Substitutions in a minibinder against a YdhG-like protein

The surface covered by the binder was a patch of β-strands and neighbouring loops, with aromatic side chains lying among polar and charged ones. It belonged to a YdhG-like domain-containing protein from Sphingobacteriaceae.

Target sequence: MDKTNRWIEELDLLTQIIQEFPLEQTTKWGGPVFTYQNKNILSFAGFKNHFALWFFNGSHLTDPYQVLRATQGEKTKNLRQWRFTDRSEINSKQIAEYITEAIEVEKKGLKTVPGKKEYIPIPPSLSDQLDNDNVLKHAFEKLSPAKQNEYNEYIAEAKQSKTQATRIEKIIPNILQGYSLHEQYKKPKKV

Starting binder, 64 residues: SLKDRPLTKQEIFGAGFEVYKLPPEEAKEYLKNYSDENVLDILKIVKDIDPDFEKEVVKALRQN

The two are predicted to dock like this:
């Protein structure tokens, strides 16, 4: 999104490059999002002083031209952007190389066993809670490895033991219901 | 509610763009729908887009 529409022609050029690929264009957050089999691959937007391509799994790209910038957040650690400040910086061949790789990374994730992802071990604080609560332990063990890893990362991100304990308390209802960390709770209906 | 669950990276990314579309006072009202932890993550996206605007939003959040 762009508050001034300054980059309309440049964003149209990006669209033309992207249209050569087997991606579905959708609209999210007021701008185009390009998907492969319902997975977000990339988006673009214009901003006050630049426009950018955003790769949702950009950390998995080799980045041969060293153009990708990471975000600062742990939860957005795979998000990468390629910033442009002028039309002359749009190199369709280089952009096509990145899009080709981004699609191949997604194809590999769809065809390979999820166990090839880097998973972290259960944090000690979570492991202790599971060892003291067999019902919770059973529910956690029924979760897919990917769902387990989401919880492990969420707990481990906290540096203080008090914060880890608070996060553990927050996730118990999701674990007991078989939900992932990011699934939305159903609101209780008023009786 | 949105205040109590962690957001996905796609939700954080999208919320950052929604905040950027808004004047700082309206961005403040939008962000009331999220937990403090989620707001911090959303503001990191906004800061990456436009650090001066992020400062204006933070200033608005601190008023009151």
């Amino acid at each position: 999104m762009d508050k001034t529409n300054r980059w309309i022609e440049e964003l149209d050029l990006l669209t033309q490059i992207i249209q050569e690929f087997p991606l579905e264009q959708t609209t999210k957050w007021g701008g185009p999002v390009f998907t492969y089999q319902n997975k977000n691959i990339l988006s673009f937007a214009g901003f006050k002083n630049h426009f950018a391509l955003w790769f949702f799994n950009g950390s998995h790209l080799t980045d041969p031209y060293q153009v990708l910038r990471a975000t600062q957040g742990e939860k957005t650690k795979n998000l990468r952007q390629w910033r442009f400040t002028d039309r002359s910086e749009i190199n369709s061949k280089q952009i096509a190389e990145y899009i080709t790789e981004a699609i191949e990374v997604e194809k590999k994730g769809l065809k390979t066993v999820p166990g090839k992802k880097e998973y972290i071990p259960i944090p000690p604080s979570l492991s202790d809670q599971l060892d003291n609560d067999n019902v919770l332990k059973h529910a956690f063990e029924k979760l897919s490895p990917a769902k387990q890893n989401e919880y492990n990362e969420y707990i481990a991100e906290a540096k203080q033991s008090k914060t880890q304990a608070t996060r553990i308390e927050k996730i118990i209802p999701n674990i007991l219901q078989g939900y992932s960390l990011h699934e939305q709770y159903k609101k209780p209906k008023k009786v | 509610s949105l205040k109590d669950r962690p957001l996905t990276k796609q939700e954080i990314f999208g919320a950052g763009f929604e905040v950027y579309k808004l004047p700082p006072e309206e961005a403040k009202e939008y962000l009331k729908n999220y937990s403090d932890e989620n707001v911090l993550d959303i503001l990191k996206i906004v800061k990456d887009i436009d650090p001066d605007f992020e400062k204006e939003v933070v200033k608005a959040l601190r008023q009151n």

Nothing was tested at the bench: all structures and effects on binding were computed. Each mutant was made from, and compared with, the best design so far, called the baseline.

1. G14K put a long, charged side chain in binder helix 1, where glycine had only grazed the target's Trp29. Predicted binding was reduced. The mutant could not be placed reliably on the target, but lysine may have lacked room beside the indole ring.

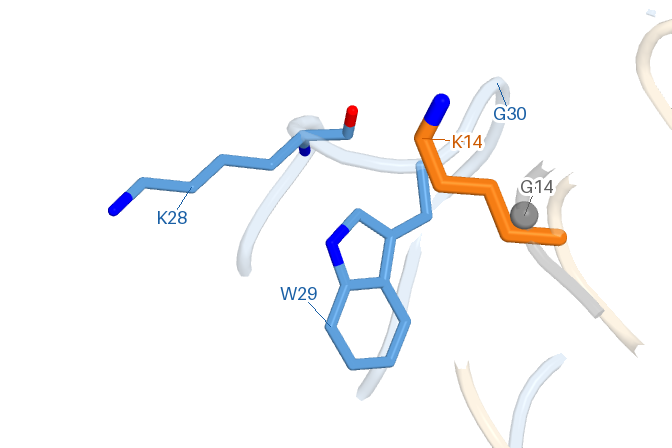
G14K near target Lys28, Trp29 and Gly30, with the old residue in gray, the new one in orange and the target's residues in blue. In every panel, a dashed line is a polar contact in that particular model; some don't hold up in repeat predictions, and the text doesn't count them.

2. E18H exchanged a helix 1 glutamate that lightly touched the target's loop residues Trp29 and Gly30. The mutant was a poorer predicted binder. Its placement was uncertain, and the faint original contacts did not show whether the lost charge or the added ring was responsible.

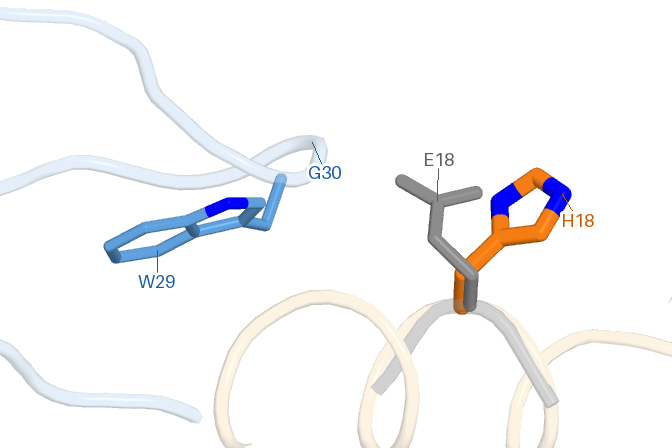
E18H beside target Trp29 and Gly30.

3. E18P placed proline at the same position, next to target Trp29 and Gly30. The modelled interaction became far weaker, and no dependable structure of the complex emerged. Proline lacks the backbone NH needed for helical hydrogen bonding, so it probably distorted helix 1, which would explain why it cost more than histidine.

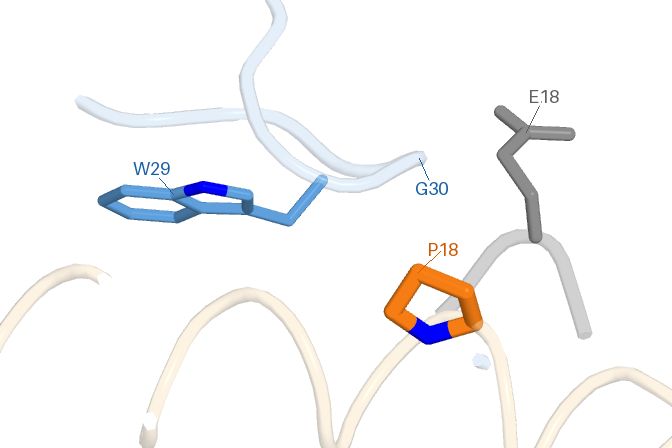
E18P beside target Trp29 and Gly30.

4. P6S altered a binder loop proline that rested against target Tyr154 and Leu181 and formed a backbone hydrogen bond to His182. The substitution was predicted to be deleterious. Serine's contacts could not be assigned; it may have given up proline's packing and rigidity without offering anything in return.

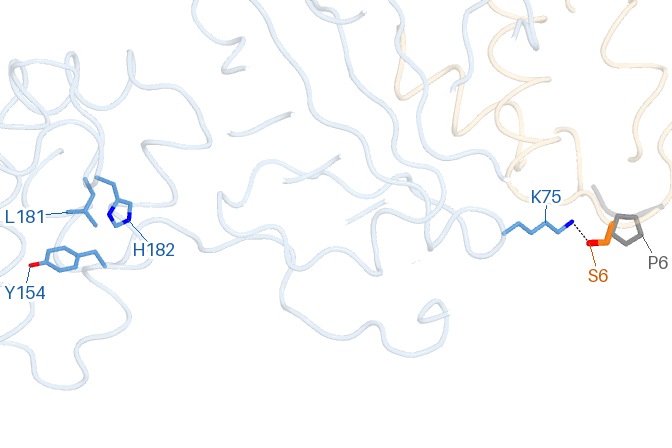
P6S with target Lys75, Tyr154, Leu181 and His182.

5. P6N replaced that same proline, beside target Tyr154, Leu181 and His182, with asparagine. Predicted binding was essentially unchanged, and the baseline kept proline. Binder Asn6 and Asn38 both hydrogen-bonded to target Lys75, while contacts with target Arg167, His182 and Gln184 were lost. The new bonds may have supplied compensation that serine could not.

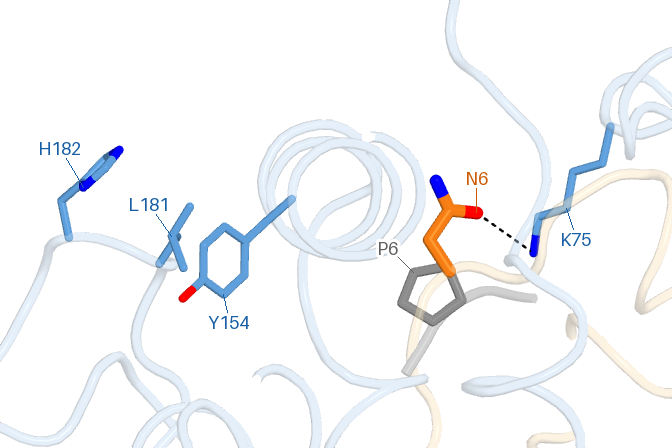
P6N with target Lys75, Tyr154, Leu181 and His182.

6. N38I introduced a branched hydrocarbon in binder helix 3, where asparagine had brushed target Lys75. It was expected to reduce affinity. No trustworthy binding geometry was obtained, although a polar amide plausibly suited the neighbouring charge better than isoleucine did.

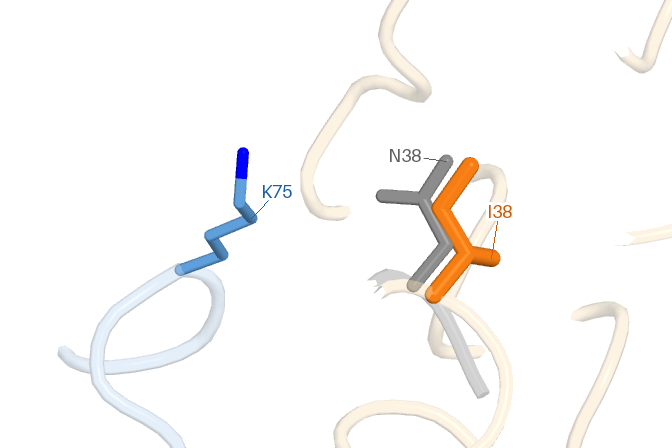
N38I beside target Lys75.

7. R5K shortened a binder loop arginine that hydrogen-bonded to the backbone of target His182 and lay against Gln184. The change was predicted to be neutral and was not retained. Lys5 had no persistent partner, and binder Pro6 lost its contacts too, while Phe17 and Lys44 picked up target Met1 and Gln72, respectively. The loop's hold near the target's C terminus therefore seemed dispensable.

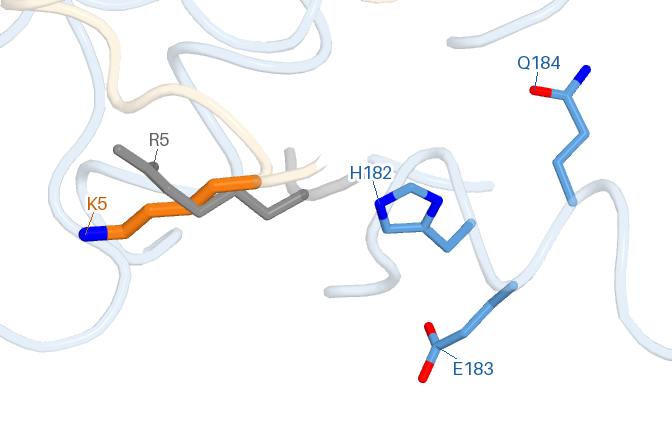
R5K with target His182, Glu183 and Gln184.

8. D48N removed the charge from a helix 3 aspartate that hydrogen-bonded to target Gln81 and met Arg83 through both a salt bridge and a backbone hydrogen bond. The modelled interaction weakened. The new contacts were uncertain, but because asparagine is nearly the same shape, the missing attraction to Arg83 was the likeliest cause.

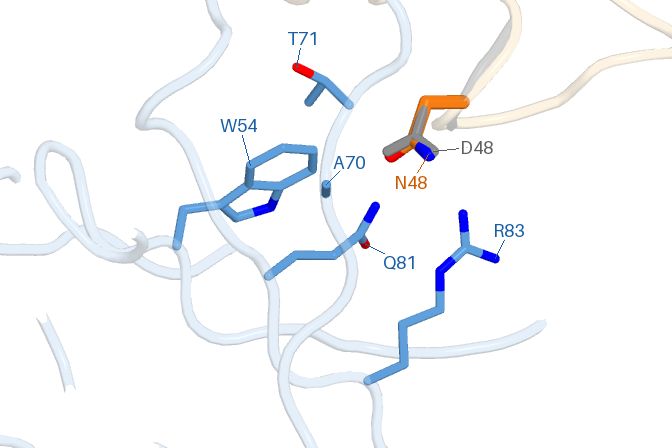
D48N, laid onto the baseline's pose, with target Trp54, Ala70, Thr71, Gln81 and Arg83.

9. Y20W enlarged a helix 1 tyrosine that sat against target Met1, Lys3 and Phe47, its backbone hydrogen-bonded to Lys3. The result was a poorer predicted binder with no well-defined position on the target. The larger indole may not have fitted the space that held the phenol ring.

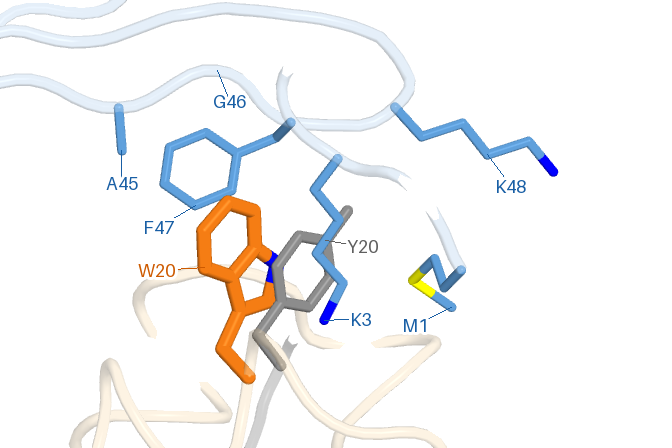
Y20W among target residues including Met1, Lys3, Phe47 and Lys48.

10. F17E put a carboxylate in helix 1 where phenylalanine had nestled against target Ala45, Phe47 and Trp54. Predicted binding was greatly reduced. The complex could not be modelled with confidence. Burying a charge against nonpolar groups strips away its water without providing a partner, which probably accounted for the large loss.

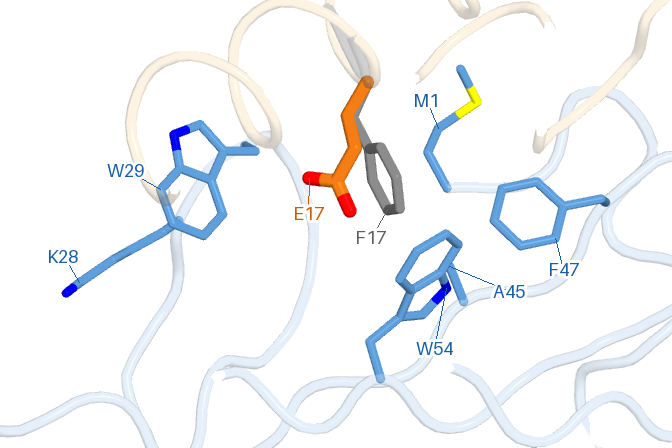
F17E, laid onto the baseline's pose, with target residues including Ala45, Phe47 and Trp54.

11. F17M offered a flexible thioether in place of the ring touching target Ala45, Phe47 and Trp54. It was expected to enhance affinity, and this mutant became the baseline. Met17 retained only the Phe47 contact, binder Lys21 gained a hydrogen bond to the backbone of target Gly30, and binder Arg5 and Pro6 lost packing. These contacts did not clearly explain the gain. Unlike glutamate, methionine kept the site nonpolar, and its flexibility perhaps let the helix settle better.

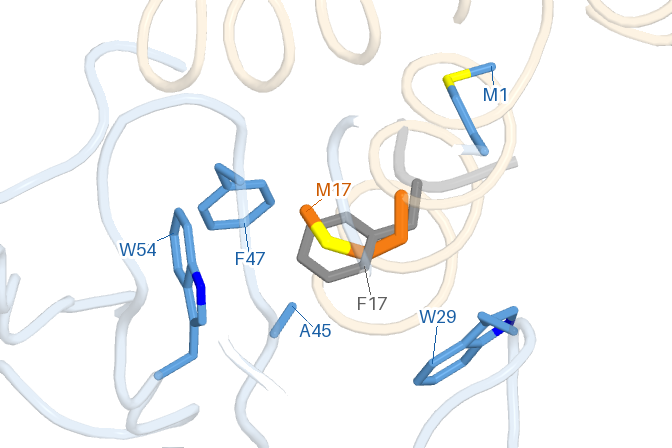
F17M with target Met1, Trp29, Ala45, Phe47 and Trp54.

12. I49F installed an aromatic ring in helix 3, where the baseline's isoleucine contacted target Phe47 and Trp54. The modelled interaction grew stronger, so the substitution was carried forward with F17M. Phe49 touched the same partners, possibly covering their rings more fully. Elsewhere, binder Met17 reached target Ala45 and binder Asp52 formed a salt bridge with target Lys48, although the recent bond to Gly30 disappeared.

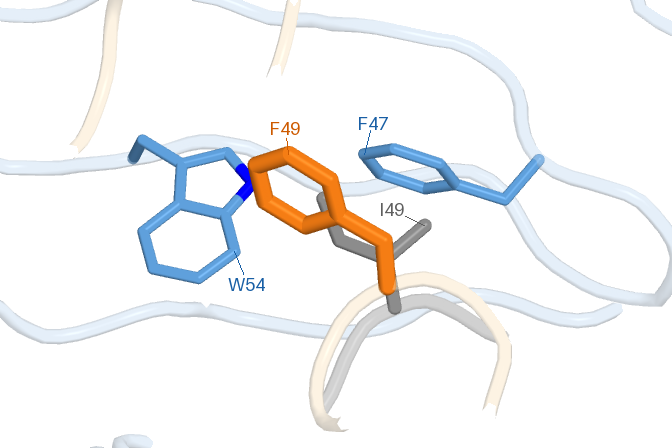
I49F beside target Phe47 and Trp54, with the old binder laid onto the new pose.

13. K44I replaced a helix 3 lysine that skimmed the target's loop at Gln72 and Gly73. Predicted binding stayed about the same, and the baseline stood. Ile44 made fuller contact with both residues, but hydrocarbon against this polar loop apparently brought little net benefit.

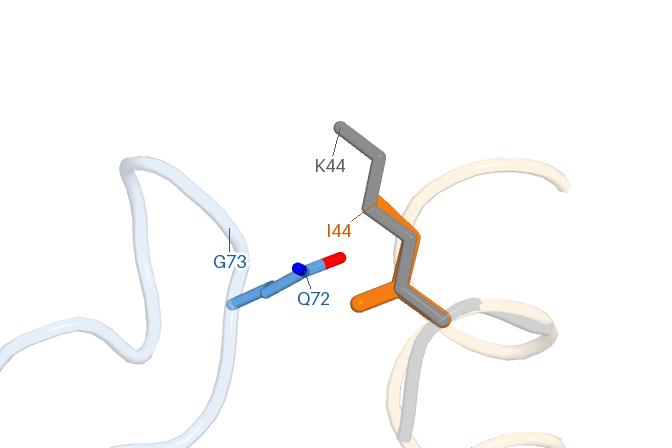
K44I beside target Gln72 and Gly73.

14. G14A added just a methyl group to the helix 1 glycine at the edge of target Trp29. It was predicted to be deleterious. Ala14 did press against Trp29, but binder Glu18 lost its contact with that ring, and binder Glu37 lost a salt bridge to target Lys75. Since alanine normally stabilizes a helix relative to glycine, the result suggested that even a methyl disturbed the fit.

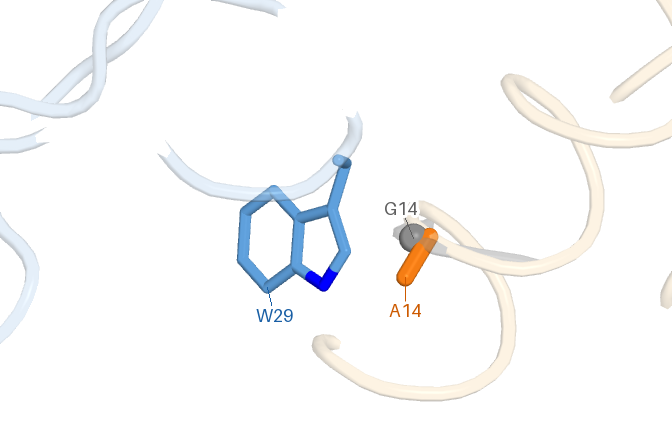
G14A beside target Trp29.

15. G14M gave the same glycine position, in marginal contact with target Trp29, a longer nonpolar side chain. This was expected to reduce affinity. Met14 reached target Lys28, Trp29 and Val33, but binder Phe13 came away from Trp29, Lys9 lost its bond to the backbone of target Phe56, and Glu37 again parted from target Lys75. Together with lysine and alanine, this implied that side chains here displaced more useful interactions than they added.

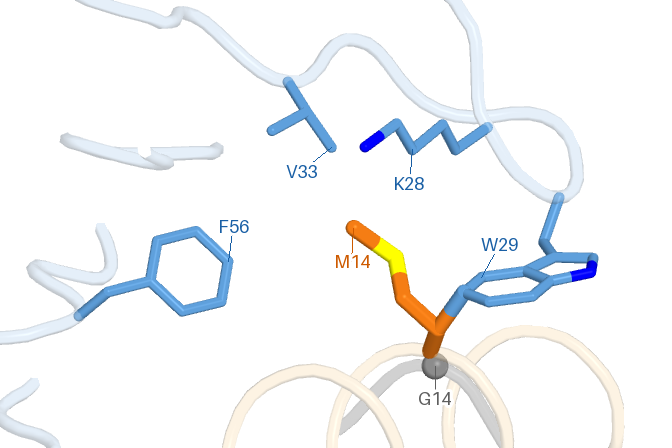
G14M with target Lys28, Trp29, Val33 and Phe56.

16. K9A trimmed a helix 1 lysine that lay against target Thr76 and hydrogen-bonded to Asn57 and the backbone of Phe56. Predicted binding was improved, and the substitution was kept. Ala9 fitted against target Thr76 and Leu79, binder Gln10 gained a hydrogen bond to target Asn40, and binder Asp41 gained packing against target Lys75. Lysine's bonds may not have repaid the cost of immobilizing and dehydrating it, whereas the small, helix-favoring alanine may have allowed a closer fit.

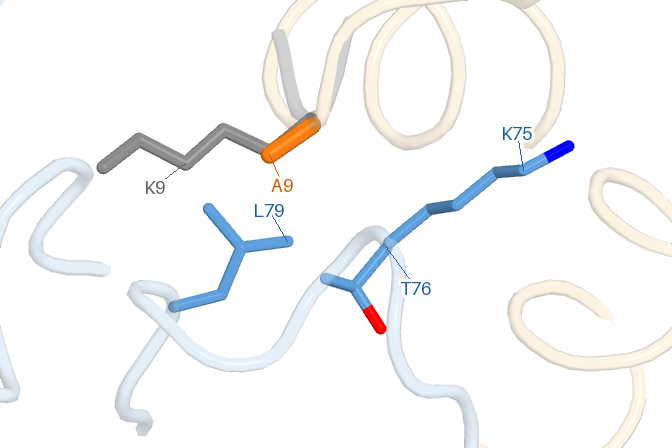
K9A near target Lys75, Thr76 and Leu79, with the old binder laid onto the new pose.

The best design combined K9A, F17M and I49F and was a far better predicted binder than the start, with a confidently modelled interface.

Final sequence: SLKDRPLTAQEIFGAGMEVYKLPPEEAKEYLKNYSDENVLDILKIVKDFDPDFEKEVVKALRQN

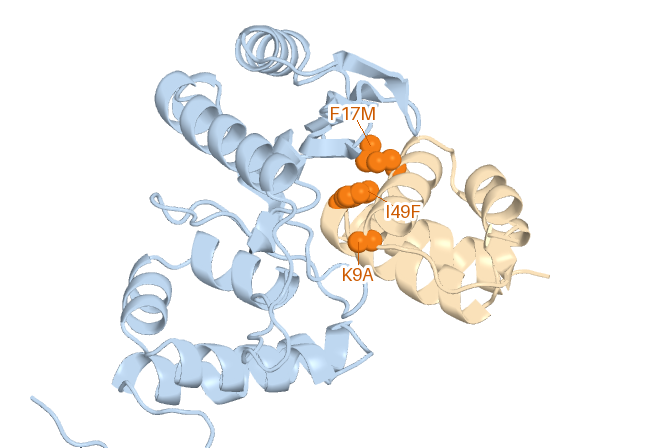
The whole final complex, with the target in pale blue, the binder in pale orange and the side chains changed by K9A, F17M and I49F as orange spheres.

For this target, the predictions favored a nonpolar core presented by binder helices 1 and 3. Methionine at position 17 met target Ala45 and Phe47, and phenylalanine at 49 covered Phe47 and Trp54. Binder Phe13, which spanned target Trp29, Ser43, Trp54 and Phe56, extended this surface along with Ile12 and Ile45, though none of these was varied. Nearby, the preferred binder residues were small: alanine at 9 and glycine at 14.

Around that core, the predictions favored aspartate at binder position 48 facing target Gln81 and Arg83, tyrosine at 20 against target Lys3 and Phe47, glutamate at 18 and asparagine at 38. Binder positions 5 and 44 tolerated the changes tried, and position 6 accepted asparagine but not serine. The predictions argued against any of the tested side chains at 14, tryptophan at 20 and loss of charge at 48, and most strongly against a carboxylate at 17 or proline at 18.